Scientist: The target is a bacterial addiction module toxin of the HicA family: MKVKQILYLLKAEGWYVSRFRGSHRQLKNASIAGTVTVSGHLSRDIHPKILGRICQQANLKKINYDYSP

The starting antibody Fv, numbered sequentially along each chain, is: VH: QVQLQESGPGLVKPSETLSLTCTVSGGSISRYSWSWIRQPPGKGLEWIGYIDSSGSTNYNPSLKSRVTISVDTAKNQFSLNLNSVTAADTAVYYCARVIIIELRSGGTYFDFDVWGQGTPVTVSS VL: DIVMTQSPLSLPVTPGEPASMSCRSSQSLVYSNGALFLDWYLQKPGQSPQLLIYLGENANSGVSDRFSGSGSGTNFTLKISRVEAEDVGVYYCMQILRAPITFGPGTKVDIK

Predicted starting complex, target first:
Amino acid sequence: MKVKQILYLLKAEGWYVSRFRGSHRQLKNASIAGTVTVSGHLSRDIHPKILGRICQQANLKKINYDYSP
Amino acid sequence: QVQLQESGPGLVKPSETLSLTCTVSGGSISRYSWSWIRQPPGKGLEWIGYIDSSGSTNYNPSLKSRVTISVDTAKNQFSLNLNSVTAADTAVYYCARVIIIELRSGGTYFDFDVWGQGTPVTVSS
Amino acid sequence: DIVMTQSPLSLPVTPGEPASMSCRSSQSLVYSNGALFLDWYLQKPGQSPQLLIYLGENANSGVSDRFSGSGSGTNFTLKISRVEAEDVGVYYCMQILRAPITFGPGTKVDIK
């Protein structure tokens, strides 16, 4: 899964980029407290641990993600 | 750099069990879902099913009574068993890696991001 | 089950010309915020399927800008602005909204 793909899904779930700093995107949602951080170029593959954390932050469920502290 | 490779007998007799193995190299099997897809000669693609890392399976209802998908994490492999085969089961069989994301609004997204080369299987007496 | 159909089933093409093909679903594939839960795959001769367009309109990494996808509801289109010889193969649409995952029958693109 590419960075561009998860960003598109987050947008479909109501997340928007509130800050873009260096290569880091901070996303917010009008209905959900907290932030989601997505980093890297749009064409880059996302490591499974990072994808799991992104999904947790966004209240999504990635099936079979590894636990990240 | 993750690679998937199907292996198994290319010829299976009718009424017997088709058994295939997919070997995963360049990555861990335990962090993804794993799927089998087949393509009969001159026809389109048919999804067979998937297994997740918890061992939960989801099968195409058209095949559910005959299909078992399993994972061997020690060998970094997953497998397909299809019972009671007929000539209709002649196809190229592909394995694939799947990322599954359940969305808050009730949809589910499937990303089949790596495919094997495919292995041809013929069912013939 | 969501039934997928494709038209045409066979599409003879001349290099340099545009090409267009369609896919239809028996149920809406539009998700909230307008996302289209439909992918396009290209299977070149002797190869496994390769992702071409994801979520209706997004070109996969490394895919030429000659390819574009569009659609709404139950009707989806794949266009090639200028066909090249390496575009030969079978193009499948695949719905990714719910299991069982289902494919269209394919559009076979061949050089005339």
């Amino acid at each position: 899964m590419k960075v561009k793909q998860i960003l598109y899904l987050l947008k479909a779930e109501g997340w928007y980029v509130s800050r873009f700093r260096g290569s880091h995107r901070q996303l917010k949602n009008a209905s959900i407290a907290g932030t989601v951080t997505v980093s890297g170029h749009l064409s880059r593959d996302i490591h499974p641990k990072i994808l799991g954390r992104i999904c947790q932050q966004a209240n999504l469920k990635k099936i079979n993600y590894d636990y990240s502290p | 750099q993750v690679q998937l490779q199907e292996s198994g007998p290319g010829l299976v007799k009718p009424s017997e069990t088709l058994s295939l193995t997919c070997t995963v190299s360049g990555g861990s099997i335990s962090r993804y879902s794993w799927s089998w897809i087949r393509q009969p000669p001159g026809k389109g693609l048919e999804w067979i099913g998937y297994i997740d890392s918890s061992g939960s399976t989801n099968y195409n209802p058209s095949l559910k009574s005959r299909v078992t998908i399993s994972v061997d994490t020690a060998k970094n492999q997953f497998s397909l068993n299809l019972n009671s085969v007929t000539a209709a089961d002649t196809a190229v069989y592909y394995c694939a890696r799947v990322i599954i994301i359940e969305l808050r609004s009730g949809g589910t997204y499937f990303d089949f991001d790596v495919w094997g080369q495919g292995t041809p299987v013929t069912v013939s007496s | 089950d969501i039934v997928m159909t494709q038209s045409p089933l066979s599409l003879p093409v001349t290099p340099g010309e545009p090409a267009s093909m369609s896919c239809r679903s028996s149920q809406s594939l539009v998700y909230s915020n307008g996302a289209l839960f439909l992918d396009w795959y290209l299977q070149k001769p002797g190869q496994s399927p390769q992702l071409l367009i994801y979520l209706g309109e997004n070109a996969n990494s490394g895919v030429s800008d000659r390819f574009s996808g569009s659609g709404s509801g139950t009707n989806f289109t794949l266009k090639i602005s200028r066909v090249e010889a390496e575009d030969v193969g079978v193009y499948y649409c695949m719905q990714i909204l719910r299991a069982p995952i289902t494919f269209g029958p394919g559009t076979k693109v061949d050089i005339k």

Colleague: Every structure and binding outcome here is computed rather than measured.

Scientist: With VL N58D, is the binder predicted to become less sticky toward the target?

Colleague: Yes, far less. VL Asn58, in CDR-L2, only grazes target Lys4 and Tyr8, yet with Asp there the complex has no reliable pose. Such light contacts don't explain so large a loss.

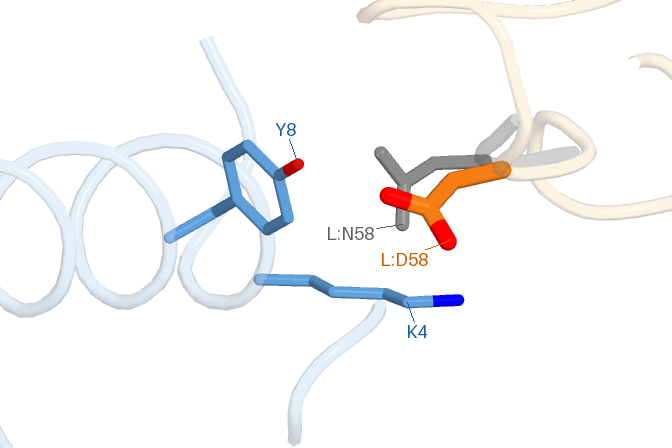
VL N58D overlaid on the parent pose near target Lys4 and Tyr8, with the old side chain gray, the new one orange and target residues blue. Throughout, dashed lines are the polar contacts of just the one model drawn; a bond that most other predictions lack is treated as absent in the text.

Scientist: Tell me if VH R31N/D113W compromises predicted binding.

Colleague: No, it stays about level, so the parent sequence stands. In CDR-H1, VH Asn31 keeps contact with target Pro48 and Lys62, shedding both a salt bridge to Asp66 and a like-charge encounter with Lys49. In CDR-H3, VH Trp113 trades a hydrogen bond to the target's Met1 backbone for packing against Lys2 and Gln5. Gains and losses may cancel.

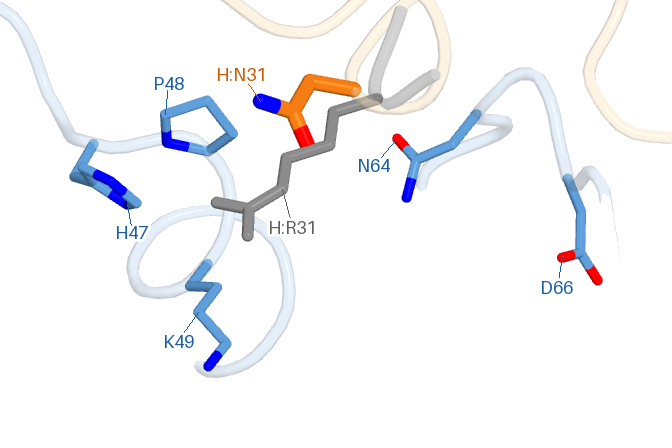
VH R31N near target Pro48, Lys49 and Asp66.

Scientist: Say whether VH S30L/R104Y raises modelled binding.

Colleague: It doesn't; binding is roughly flat. VH Ser30 has no stable contact, and Leu merely brushes target Asp66. In CDR-H3, VH Tyr104 loses Arg's backbone hydrogen bond to target Glu13 but lies against Glu13, Ile32 and Leu60, which may compensate.

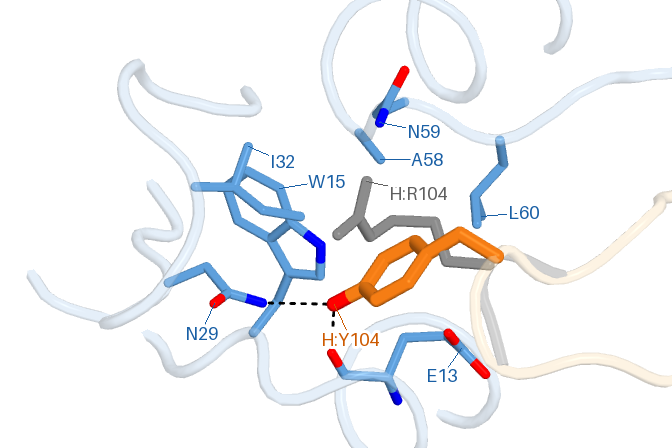
VH R104Y beside target Glu13, Ile32 and Leu60.

Scientist: What is the expected binding outcome of VH I101T?

Colleague: Probably greatly diminished binding, with no dependable pose. VH Ile101, in CDR-H3, nestles against target Met1, Cys55 and Leu60. Thr is branched too, but smaller and polar, so it likely fits that hydrophobic patch poorly.

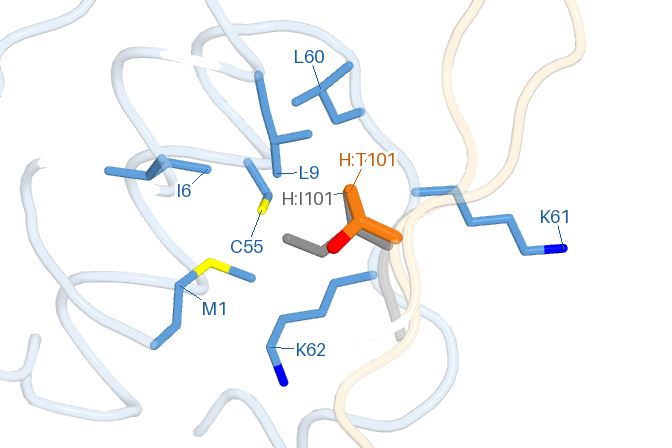
VH I101T with target Met1, Cys55 and Leu60.

Scientist: Does VH D111M make the modelled binder less sticky?

Colleague: Yes, less sticky. Met at this CDR-H3 position retains Asp's contact with target Met1 and adds Gln5. However, three nearby hydrogen bonds disappear: VH Ser105 to target Glu13, VH Tyr109 to Gln5, and VH Asp113 to the Met1 backbone. The Asp may help hold the loop in place.

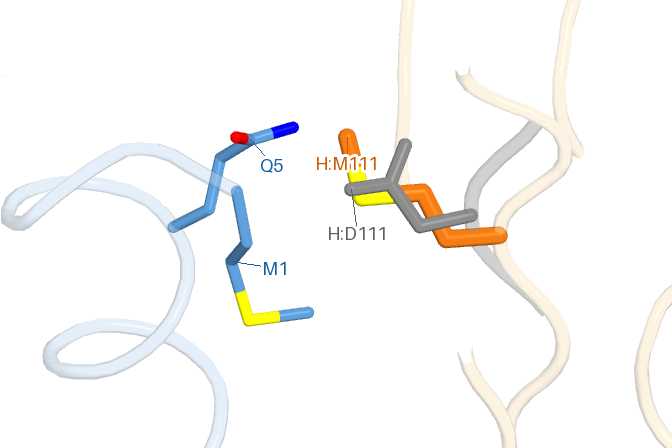
VH D111M beside target Met1 and Gln5.

Scientist: Tell me if VH Y32K compromises binding in the prediction.

Colleague: Yes, severely. VH Tyr32 rests on target Pro48 and makes a backbone hydrogen bond to Asn64. Lys exchanges both for a salt bridge with target Asp66, while neighbouring VH Arg31 leaves Pro48 and Lys49. An exposed ion pair seems a poor substitute for a ring against proline.

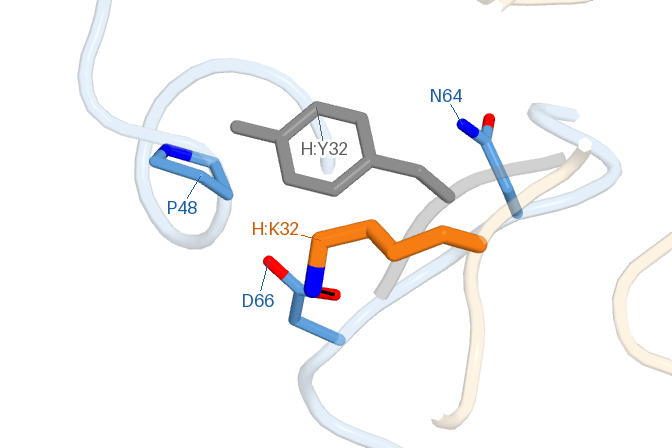
VH Y32K near target Pro48, Asn64 and Asp66.

Scientist: Say whether VH D111I with VL L36K raises predicted binding.

Colleague: It doesn't; it lowers it sharply. VH Ile111 still meets target Met1, and VL Lys36 skims target Tyr8 as Leu did. Elsewhere, hydrogen bonds rearrange, with VH Tyr32 and Ser53 losing theirs to target Asn64. This fits a structural role for VH Asp111, though either edit could be responsible.

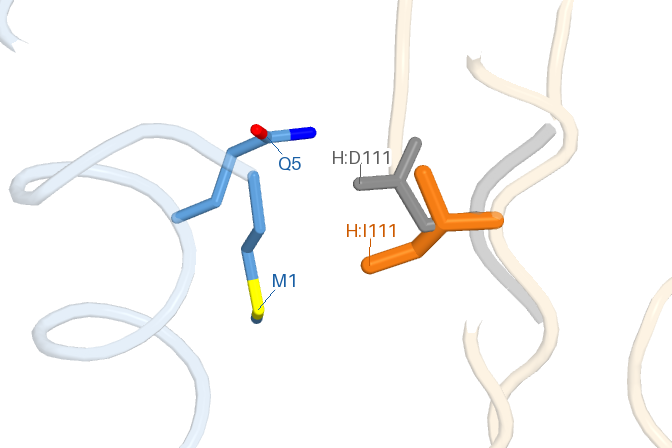
VH D111I beside target Met1 and Gln5.

Scientist: What is the expected outcome of VH I101S?

Colleague: Probably much weaker binding, and the pose becomes uncertain. Ser offers even less nonpolar surface than Thr to replace Ile's contacts with target Met1, Cys55 and Leu60.

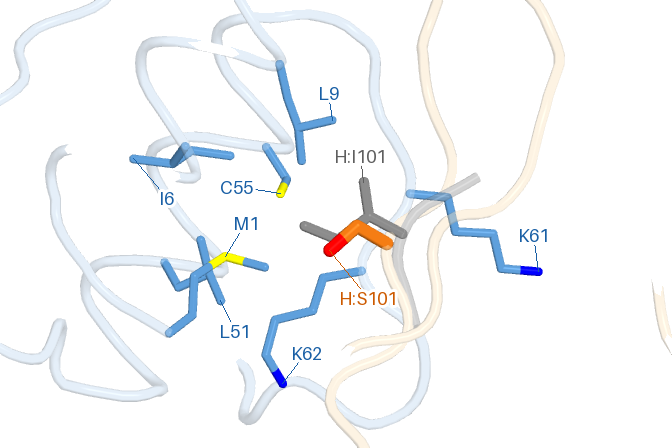
VH I101S overlaid on the parent pose near target Met1, Leu51 and Cys55.

Scientist: With VH R31G, is the binder predicted to be less sticky?

Colleague: No, about equally sticky. Gly gives up Arg's contacts with target Pro48, Lys49 and Asp66, but keeps the backbone hydrogen bond to Lys62 and adds one to Tyr65. Arg's salt bridge looks dispensable, perhaps because repulsion from Lys49 offsets it.

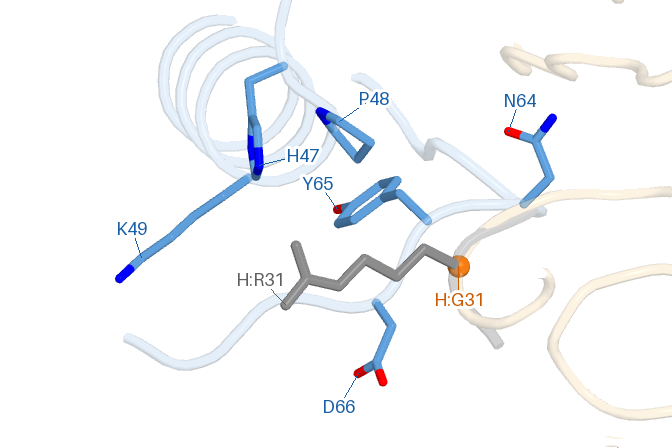
VH R31G near target Lys49, Tyr65 and Asp66.

Scientist: Tell me if VL S32R compromises modelled binding.

Colleague: No, binding is intact, at about the same level. In CDR-L1, Ser only brushes target Ala12, whereas Arg forms a salt bridge with Glu13, as VH Arg104 now does too. But VH Ser105 loses its hydrogen bond to Glu13, and VL Ala35 its packing against target Tyr8, possibly cancelling the benefit.

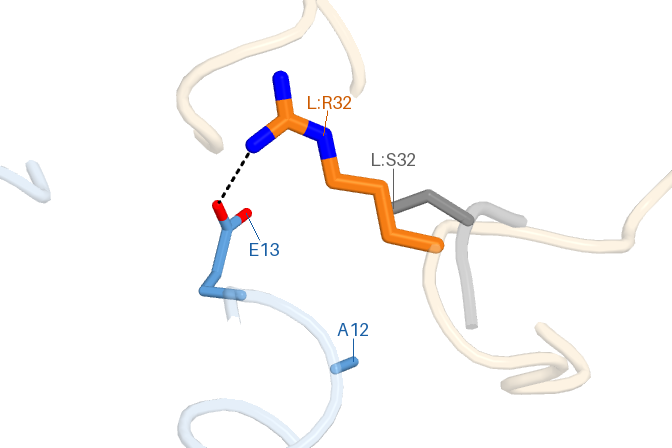
VL S32R beside target Ala12 and Glu13.

Scientist: Say whether VH R104L raises computed binding.

Colleague: It doesn't; binding is essentially flat. Leu preserves the backbone hydrogen bond to target Glu13 and the contact with Asn59, swapping Ile32 for Leu60. In this parent sequence, the position appears not to need a charge.

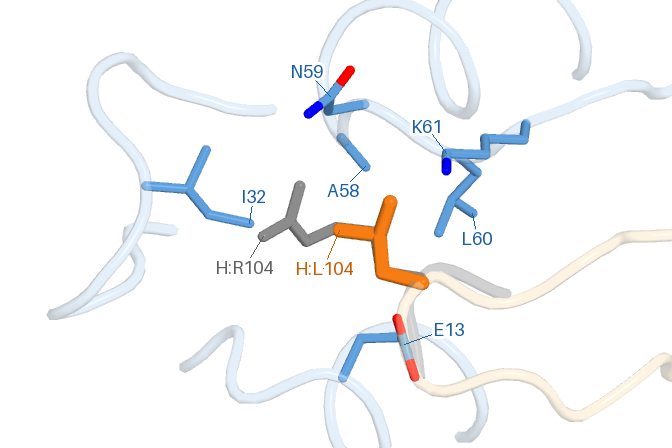
VH R104L near target Glu13, Asn59 and Leu60.

Scientist: What is the expected binding outcome of VH I101W with VL Y54V?

Colleague: Probably a steep drop, with no trustworthy pose. Trp may be too bulky for the place Ile fills among target Met1, Cys55 and Leu60. Val also removes a VL framework ring that lies against target Lys4 and Gln5, so the two effects can't be separated.

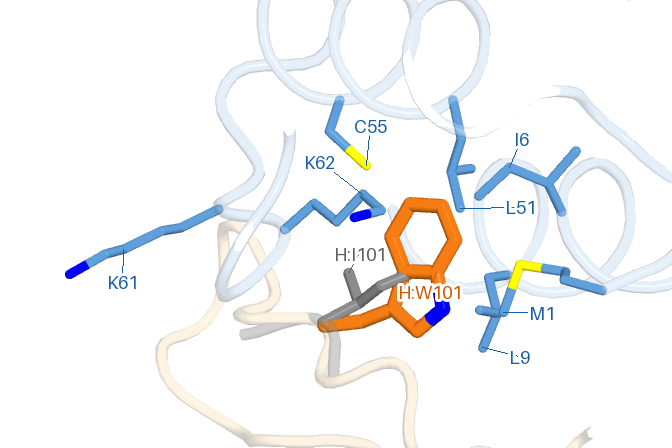
VH I101W overlaid on the parent pose near target Met1, Leu51 and Cys55.

Scientist: Does VH R31D leave the binder less sticky in the prediction?

Colleague: No, it becomes stickier, and this variant is the new parent sequence. Asp keeps the contact with target Pro48 and the backbone hydrogen bond to Lys62, losing the Asp66 salt bridge and the like-charge approach to Lys49. Gly and Asn also remove the positive charge, yet those variants stay level. I infer that negative charge suits this lysine-bearing region, although no new salt bridge appears.

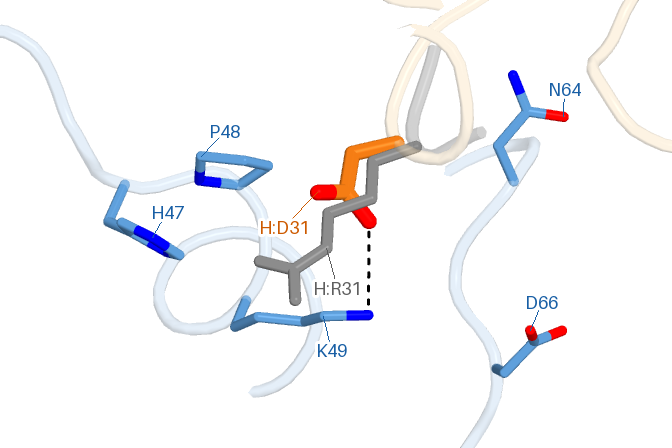
VH R31D near target Pro48, Lys49 and Asp66.

Scientist: Tell me if VH Y109T with VL E57R compromises predicted binding.

Colleague: Yes, it is compromised. In CDR-H3, VH Thr109 still reaches target Leu9 but loses Tyr's contact with Met1 and hydrogen bond to Gln5. In CDR-L2, VL Glu57 hydrogen-bonds to target Tyr8, which Arg scarcely reaches. Either loss could loosen the hold on that helix.

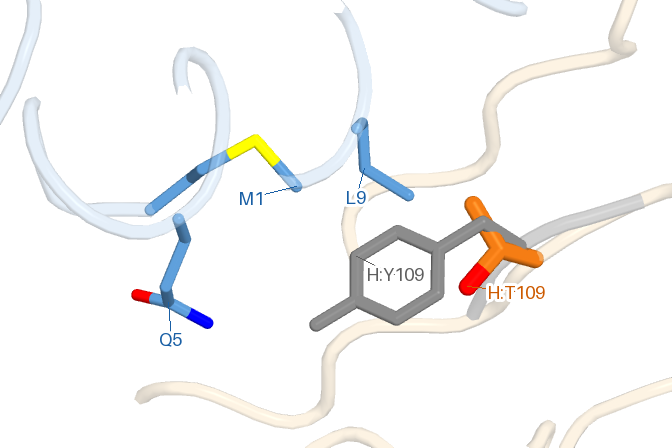
VH Y109T beside target Met1, Gln5 and Leu9.

Scientist: Say whether VH I101D with VL N33K raises modelled binding.

Colleague: It doesn't; it lowers it greatly, leaving no reliable pose. Burying Asp where Ile meets target Met1, Cys55 and Leu60 is likely costly. Lys also replaces VL Asn33, which hydrogen-bonds to the backbone of target Lys11 and Ala12, so both edits may contribute.

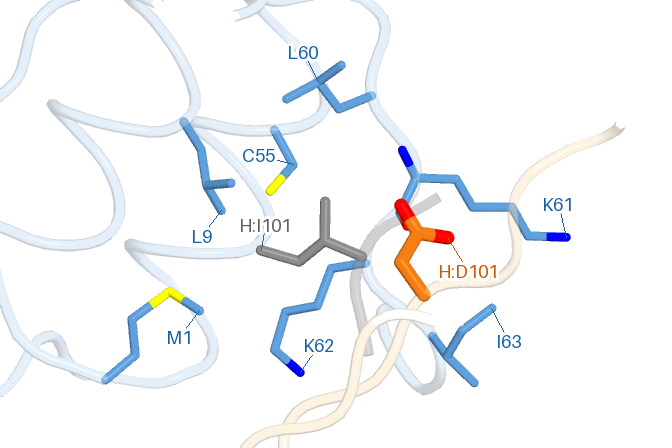
VH I101D overlaid on the parent pose near target Met1, Cys55 and Leu60.

Scientist: What is the expected binding outcome of VH D52E with VL S32R?

Colleague: Probably improved binding, and both edits enter the parent sequence. In CDR-H2, VH Glu52 lies against target Ile63 just as Asp does. VL Arg32 turns a faint contact into a salt bridge with target Glu13, while VH Arg104 gains another and VL Tyr31 packs against it. That cluster may help, but VL S32R alone is neutral in the earlier parent sequence, so neither edit can take sole credit.

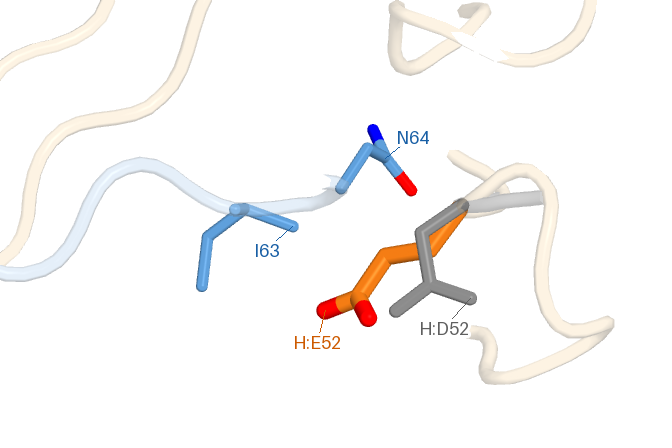
VH D52E beside target Ile63 and Asn64.

Scientist: With VH E102R and VL A35V, is the binder predicted to be less sticky?

Colleague: No, about equally sticky, so neither edit is kept. In CDR-H3, VH Arg102 retains the backbone pairing with target Lys61 but loses Glu's packing against Lys61 and Ile63. In CDR-L1, the larger VL Val35 makes fuller contact with target Tyr8 and Ala12, perhaps balancing that loss.

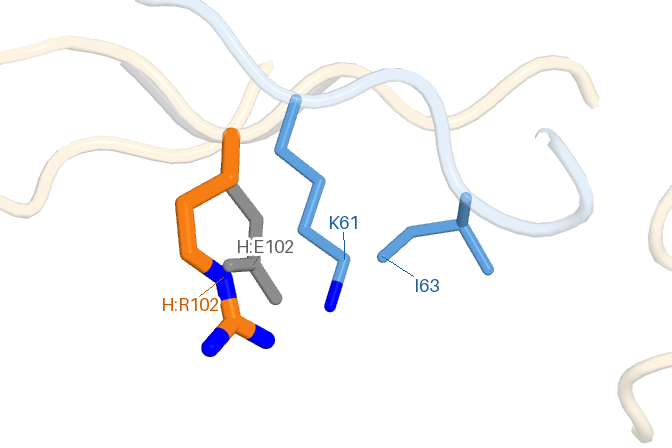
VH E102R beside target Lys61 and Ile63.

Scientist: Which design comes out best overall?

Colleague: The one with VH R31D/D52E and VL S32R, which has a confident modelled interface and far better predicted binding than the start: VH: QVQLQESGPGLVKPSETLSLTCTVSGGSISDYSWSWIRQPPGKGLEWIGYIESSGSTNYNPSLKSRVTISVDTAKNQFSLNLNSVTAADTAVYYCARVIIIELRSGGTYFDFDVWGQGTPVTVSS VL: DIVMTQSPLSLPVTPGEPASMSCRSSQSLVYRNGALFLDWYLQKPGQSPQLLIYLGENANSGVSDRFSGSGSGTNFTLKISRVEAEDVGVYYCMQILRAPITFGPGTKVDIK

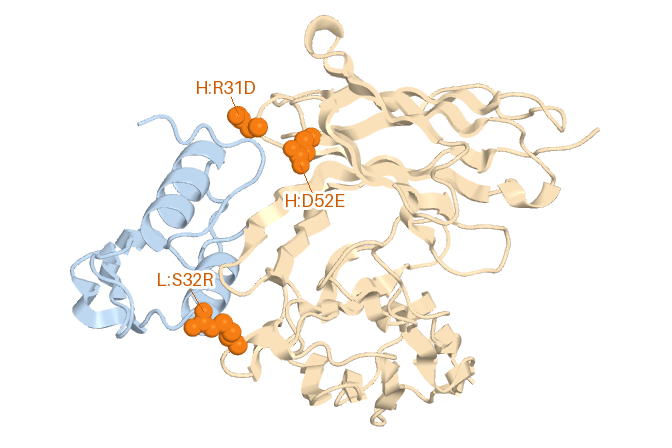
The final complex, with the target pale blue, the binder pale orange and the changed side chains as orange spheres.

Scientist: What does this target want from a binder?

Colleague: The predictions favor a medium-sized hydrophobic side chain, here Ile, at VH position 101, against target Met1, Leu51, Cys55 and Leu60. On either side, VH Ile100 and Glu102 pair their backbones with target Ile63 and Lys61. They also favor aromatic VH Tyr32 against target Pro48, with an acidic residue at VH position 31.

Along the target's first helix, the best model uses VH Tyr109 at Gln5 and Leu9, VL Glu57 at Tyr8, and VL Asn33 at Lys11 and Ala12, though these are only changed in paired edits. Arg at VL position 32 and VH position 104 complements target Glu13, with a benefit predicted only alongside VH Asp31 and Glu52.

The predictions argue against small polar residues at VH position 101, and probably charged or bulky ones too. They also disfavor Lys at VH position 32, hydrophobic replacements for VH Asp111, and Asp at VL position 58. An added salt bridge is no guarantee of stronger predicted binding, especially when it costs existing packing.